Tuning a nanobody against slow-type myosin binding protein C

The target was a fragment of slow-type myosin binding protein C, a protein of skeletal muscle thick filaments. The binding site lay mostly on two loops and the strands adjoining them, a surface that mixed hydrophobic side chains, polar ones and exposed backbone.

The target sequence was: GSSGSSGTSPPTLLTVDSVTDTTVTMRWRPPDHIGAAGLDGYVLEYCFEGTEDWIVANKDLIDKTKFTITGLPTDAKIFVRVKAVNAAGASEPKYYSQPILVKESGPSSG

The binder, a nanobody, started as: QVQLQESGGGLVQPGGSLRLSCIASGRSFSDYDVGWFRQVPGKERTFVSGIRSDDDSTYYVNSVKGRFTISRDRAKNTVYLQMNSLKPEDTAVYYCAAWQRYSSRVYWGQGTQVTVSS

Backbone model:
């Protein structure tokens, strides 16, 4: 049987789309498995590097697979995670593997 | 517009204490998250501690937990950072910052020097 509770797996392929001096835009893909309760949307959270206090970035559930975190202090380093949400609750998180520096990219070589 | 001014930095021996203040003017920052960052010359600013606008929950990087305490006095429009058991590695310019979630505006102070030296 379906022992998986709410049944929805974490989102996948969480990546950084862009960074400015005060924003970070993340992109991901939907869960590989969506259980019987479906998929209502996503919650994106961040924490400052060195802390374990996760802050919800979105006001309303995210209905796309891309979101811009705003109002970030410049030069902060943050960790980011995303969860899939349905009526039964939130999935396990998908974590971005590295801290993200909140600083507009300089020009790249090339 | 919010303007922030830090004070309370100085020279102190290892094991000593300092109390930093961040005073906002122009308007209240009661609706702002406030945090302290520090910067060593030639390096990026790094987060130290923060206090949330909605419930005054406090956050600290692990290297300062148990030694530093952030607090907010809403009546004085001021945020404090009490720094105890200071170490040479705490030497930096300390900046306060104020920001609101769901807004693109971030305000910074000018910085106050903290030097921990034997």
């Amino acid at each position: 049987g379906s022992s998986g509770s709410s049944g929805t797996s974490p989102p996948t392929l969480l990546t950084v789309d862009s960074v400015t001096d005060t924003t970070v835009t993340m992109r991901w893909r939907p869960p590989d498995h969506i259980g019987a309760a479906g998929l209502d949307g996503y919650v994106l959270e961040y924490c400052f590097e060195g802390t374990e206090d996760w802050i919800v970035a979105n006001k309303d559930l995210i209905d796309k697979t891309k979101f811009t975190i705003t109002g970030l202090p410049t030069d902060a380093k943050i960790f980011v995670r995303v969860k899939a949400v349905n009526a039964a609750g939130a999935s396990e998180p998908k974590y971005y593997s590295q801290p993200i520096l909140v600083k507009e990219s300089g020009p790249s070589s090339g | 517009q919010v303007q922030l001014q830090e004070s309370g930095g100085g020279l102190v021996q290892p094991g000593g204490s300092l109390r930093l203040s961040c005073i906002a003017s122009g308007r209240s920052f009661s609706d702002y998250d406030v945090g302290w960052f520090r910067q060593v010359p030639g390096k990026e600013r790094t987060f130290v501690s923060g206090i949330r606008s909605d419930d005054d929950s406090t956050y600290y990087v692990n290297s300062v937990k148990g030694r530093f305490t952030i607090s907010r006095d809403r009546a004085k429009n001021t945020v404090y950072l009490q720094m105890n058991s200071l170490k040479p590695e705490d030497t930096a310019v300390y900046y306060c910052a104020a920001w609101q979630r769901y807004s693109s505006r971030v305000y910074w102070g000018q910085g106050t020097q903290v030097t921990v030296s034997s």

All structures here were computer models, and all binding outcomes were predictions drawn from them, not measurements. Residues are numbered sequentially along each chain, not by an antibody scheme.

At the start, the nanobody used both its framework and its variable loops, the CDRs. Framework residues Phe37, Arg45 and Trp108 met the target between Pro73 and Ala76, while Phe47, Val61 and Asn62 covered target Phe48, Gly50 and Thr51. CDR2 reached target Asp53, and CDR3 spread across both main loops of the site and over to target Thr22.

The first step, Y59H+W99Y+R101D, sent computed binding sharply down. In CDR2, Tyr59 had rested against target Asp53. In CDR3, Trp99 had covered target Phe48, Gly71 and Pro73, and Arg101 had leaned on target Ile55. The variant could not be placed reliably. Shrinking two aromatic rings and reversing a charge offered several possible causes, which this step could not separate.

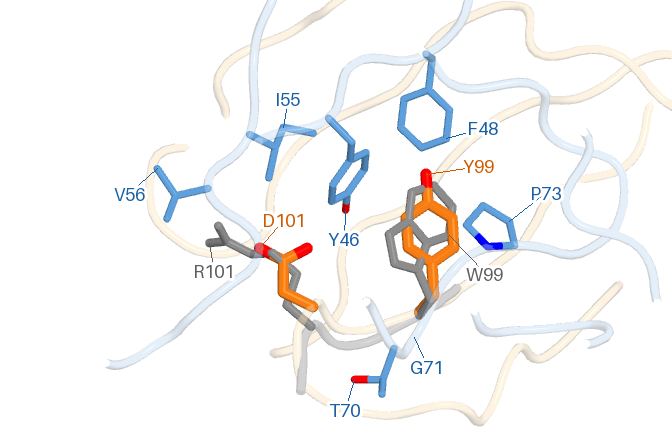
R101D and W99Y overlaid on the earlier pose near target Phe48, Ile55 and Pro73, with old side chains gray, new ones orange and target residues blue. Dashes in these pictures mark polar contacts in a single prediction; the text counts only contacts that most of the models share.

Y59I, also made on the starting design, outperformed it in silico. Where tyrosine had met only target Asp53, isoleucine nestled against Thr51, Asp53 and Ile55. Its compact, branched hydrocarbon probably fitted the nonpolar parts of that loop better than a long ring did. Binder Trp99 let go of target Phe48, and binder Arg101 of target Ile55, but this became the best design so far.

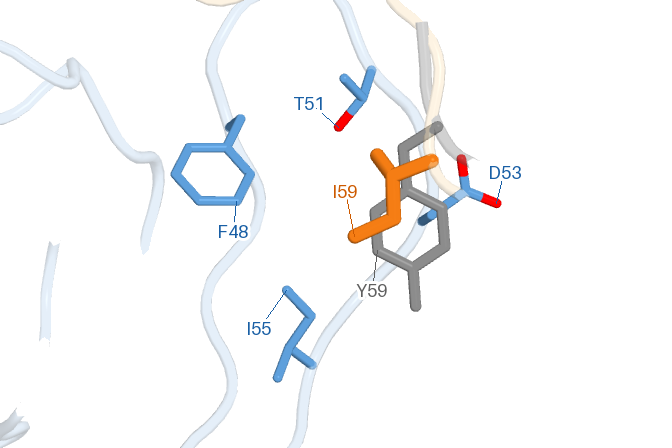
Y59I among target Phe48, Thr51, Asp53 and Ile55.

With Ile59 carried forward, S104L in CDR3 left computed binding about level. Serine had only grazed target Thr22, and the leucine variant made a backbone hydrogen bond to it. That bond did not use the larger side chain and brought no evident benefit, so serine stayed.

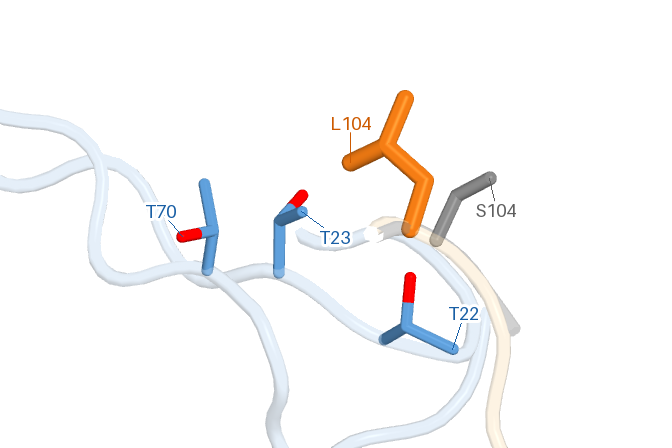
S104L beside target Thr22, Thr23 and Thr70.

Next came Y102R, which was expected to hurt badly. Tyr102 in CDR3 had made a backbone hydrogen bond to target Thr70, and with arginine no dependable complex emerged. Arginine has the same backbone groups, so that bond alone did not explain the loss. The ring may have supported the loop's shape, or a positive charge may have been unwelcome near target Lys59.

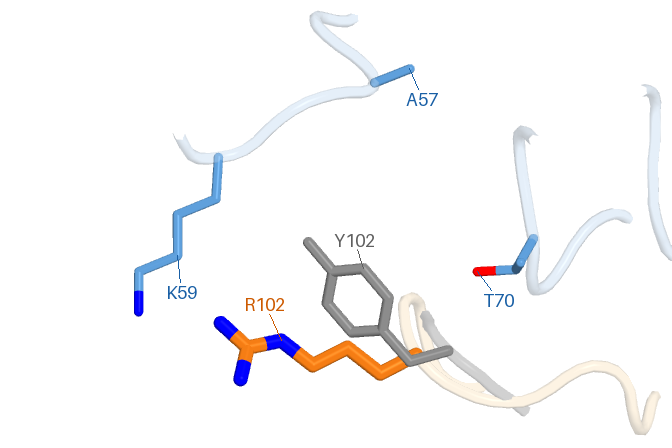
Y102R with target Ala57, Lys59 and Thr70.

One position earlier, R101A underperformed by a wide margin in silico. The arginine side chain had been donating hydrogen bonds to the backbone of target Val56 and Ala57. Alanine's methyl group could neither reach that far nor form such bonds, a possible reason why the model no longer settled on a binding arrangement.

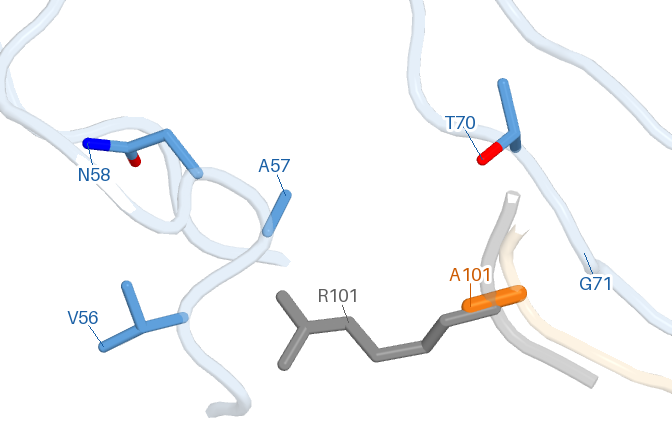
R101A near target Val56, Ala57 and Thr70.

Computed binding also fell steeply with I59V+Q100N+R101Y. These mutations shortened the isoleucine lying on target Thr51, Asp53 and Ile55, shortened a CDR3 glutamine that skimmed target Gly71, and replaced the arginine bonded to target Val56 and Ala57. The resulting complex was too uncertain to read, and no single mutation could be blamed.

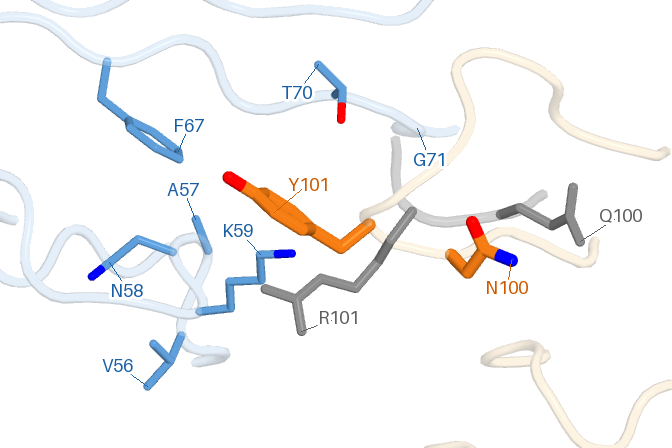
R101Y and Q100N with target Val56, Ala57 and Gly71.

V106E, toward the end of CDR3, was expected to help and was kept. Valine had sat against target Thr22 and Pro73. Glutamate preserved the Thr22 contact and hydrogen-bonded to both the backbone and the side chain of target Thr74. Engaging polar groups that valine could not use probably outweighed the packing given up, both here and between binder Trp99 and target Gly71.

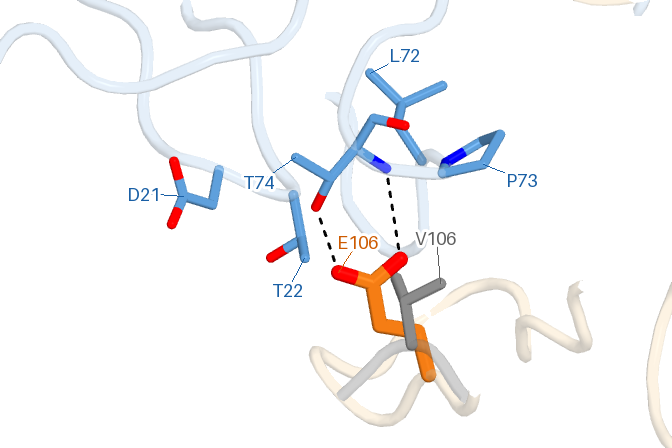
V106E beside target Thr22, Pro73 and Thr74.

Against the design carrying Ile59 and Glu106, I59Y+S103K+E106V underperformed heavily in silico. Ile59 had by then been touching target Phe48, Thr51 and Asp53, whereas tyrosine touched Asp53 and Ile55. Valine traded the hydrogen bonds to target Thr74 for packing against Gly71 and Pro73. In CDR3, Lys103 retained serine's backbone bond with target Gly71 and added one to Thr70.

Elsewhere, binder Trp99 and Trp108 gained packing, while binder Asn62 lost a hydrogen bond to target Gly50. Undoing two earlier gains was the simplest explanation for the drop, although the lysine may have contributed.

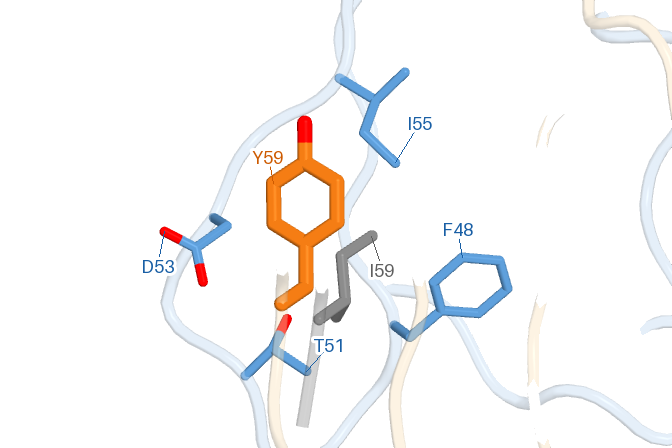
I59Y among target Phe48, Thr51, Asp53 and Ile55.

With Y102W+S104V+E106K, computed binding went far down. Binder Tyr102 had contacted target Lys59 and Thr70, Ser104 had brushed target Thr22, and Glu106 had bonded to target Thr74. No trustworthy placement showed what replaced these contacts. Lysine's charged amine cannot accept hydrogen bonds as glutamate does, but the added bulk at the other two positions could also have mattered.

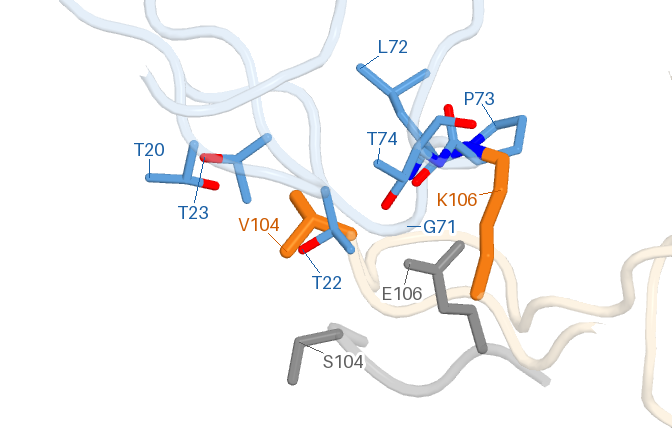
E106K and S104V overlaid on the earlier pose near target Thr22, Pro73 and Thr74.

R52K+S57R+E106N raised computed binding and became the best design so far. In CDR2, Lys52 made only glancing contact with target Ile55, like the arginine before it. Arg57 hydrogen-bonded to the backbone of target Trp54, where serine had had no lasting partner. Binder Ile59 lost its contact with target Phe48.

Asn106 kept both kinds of bond to target Thr74, added one to the backbone of Leu72, and lay against Pro73 instead of Thr22. An amide can donate as well as accept hydrogen bonds, which plausibly suited this exposed backbone, though the step did not isolate its effect.

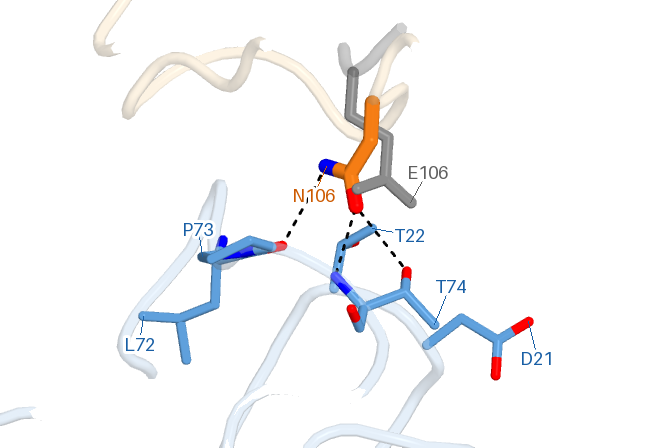
E106N beside target Thr22, Leu72, Pro73 and Thr74.

On that new background, R57L made little difference in silico and was not adopted. Leucine gave up the bond to target Trp54 and found no stable contact, while binder Arg101 shifted its hydrogen bond from target Val56 to Ala57. This suggested that the Trp54 bond was not essential to the previous gain.

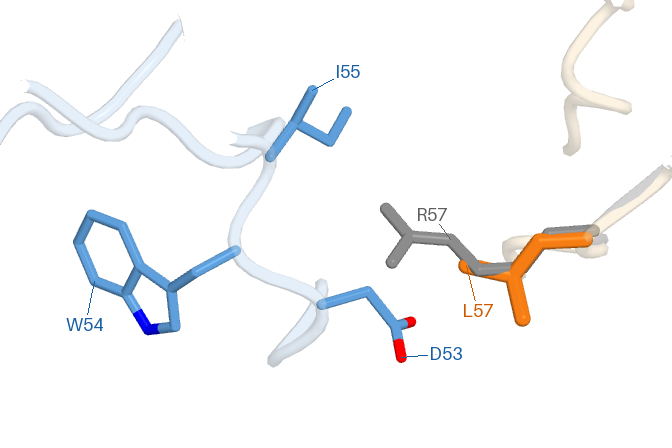
R57L near target Asp53, Trp54 and Ile55.

S104T was expected neither to help nor to hurt, and serine was retained. Both side chains scarcely reached target Thr22. Binder Ser103 regained a backbone bond with target Gly71 as binder Arg57 lost its bond to target Trp54. Like the earlier leucine, threonine pointed to a tolerant position at the rim of the interface.

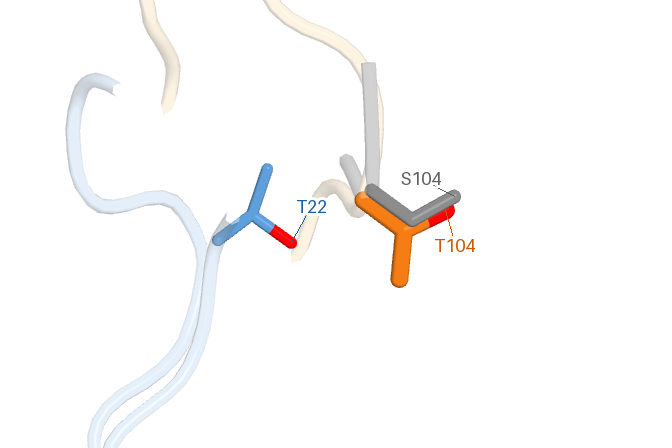
S104T next to target Thr22.

R101L+Y102I+S103N lowered computed binding. Arg101 had hydrogen-bonded to target Val56 and Thr70, whereas leucine merely rested on Thr70. Tyr102 and Ser103 had lightly touched target Lys59 and Gly71, respectively, and their replacements held no consistent contact. This part of CDR3 seemed to have loosened, with each mutation's share unknown.

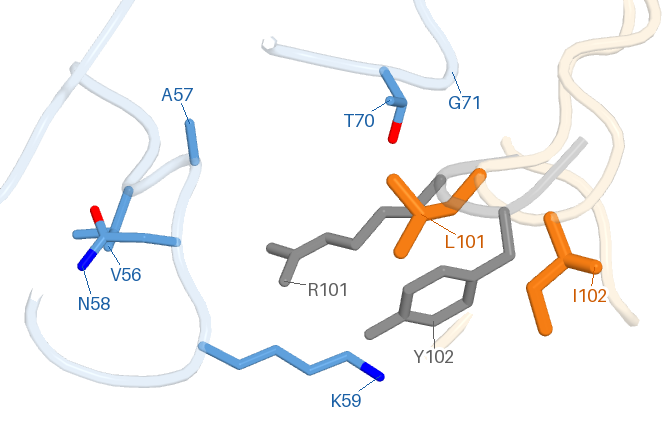
R101L and Y102I with target Val56, Lys59, Thr70 and Gly71.

The single mutation N106Y was expected to hurt severely. Asparagine had fitted along target Leu72, Pro73 and Thr74, and the tyrosine variant could not be positioned with any certainty. A large, rigid ring probably lacked the room and the geometry to reproduce the amide's hydrogen bonds.

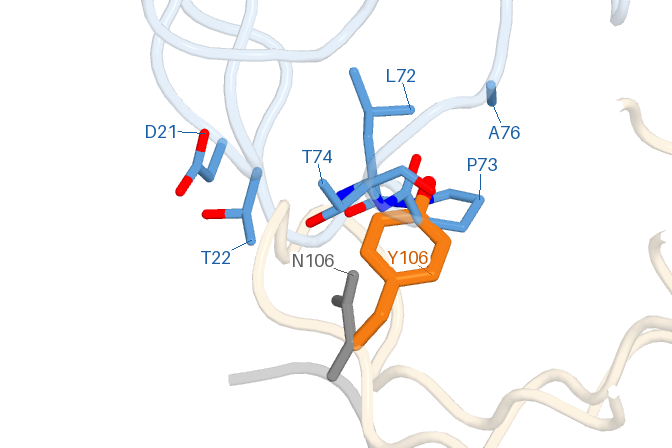
N106Y overlaid on the earlier pose near target Leu72, Pro73 and Thr74.

I59N+W99Y+Y102Q greatly underperformed in silico. It put a polar side chain where isoleucine had met target Thr51, Asp53 and Ile55, shrank the ring on target Pro73, and removed the ring near target Lys59. Losing hydrophobic surface was a reasonable explanation, but there was no reliable complex in which to check it.

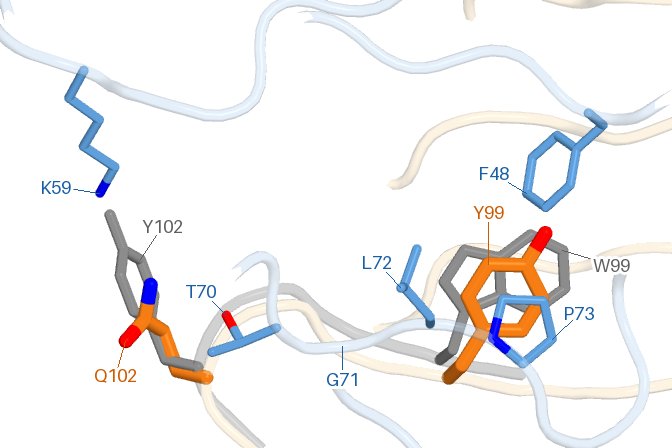
W99Y and Y102Q with target Phe48, Lys59 and Pro73.

Computed binding held roughly steady with R101T, and arginine stayed. Threonine lost the side-chain bond to target Val56 but preserved the backbone bond to target Thr70. Arginine's reach and charge therefore looked dispensable here, so they were unlikely to be the whole story behind alanine's drop. Threonine's branching may have supported the loop better, although the two mutations were made on different backgrounds.

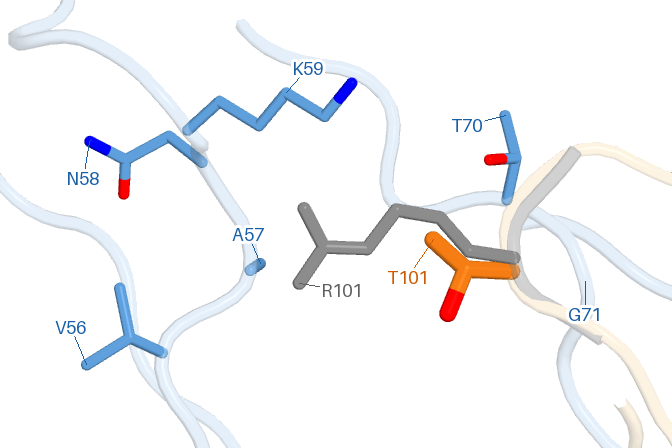
R101T near target Val56, Ala57 and Thr70.

The best design overall carried R52K+S57R+Y59I+V106N and far outperformed the start in silico, with a confidently modeled interface. Its sequence was: QVQLQESGGGLVQPGGSLRLSCIASGRSFSDYDVGWFRQVPGKERTFVSGIKSDDDRTIYVNSVKGRFTISRDRAKNTVYLQMNSLKPEDTAVYYCAAWQRYSSRNYWGQGTQVTVSS

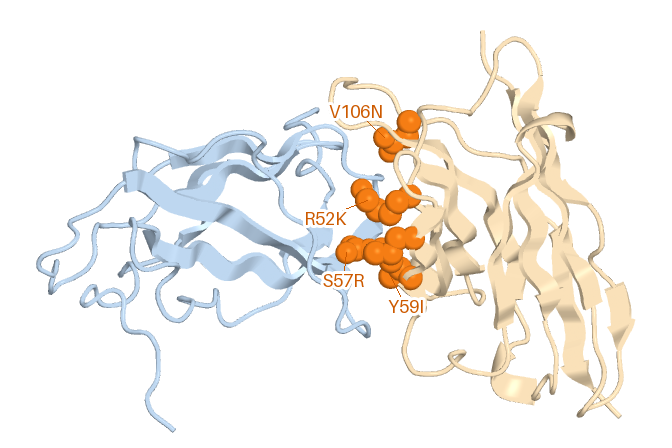
The whole final complex, with the target pale blue, the binder pale orange and the side chains that differ from the start as orange spheres.

For this target, the predictions favored isoleucine at binder position 59, a branched hydrophobic side chain against target Thr51, Asp53 and Ile55. At binder position 106 they favored a modestly sized hydrogen-bond acceptor for target Thr74: glutamate helped on its own, and asparagine, which also reached the Leu72 backbone, was part of the best combination.

The unmutated framework supplied much of the remaining modeled interface. Its aromatic Phe37 lay on target Pro73 and Ala76, Phe47 on target Phe48 and Thr51, and Val61 and Asn62 at target Gly50. Binder Glu44 and Arg45 formed salt bridges with target Lys77 and Asp75, respectively. In CDR3, the predictions favored keeping Tyr102, arginine or threonine at 101, and Trp99 on target Pro73, though that tryptophan was never changed alone. Binder positions 57 and 104 tolerated the single swaps tried. The clearest things to avoid, by these predictions, were alanine at 101, arginine at 102 and tyrosine at 106, and every step that changed several CDR3 residues at once also lowered computed binding.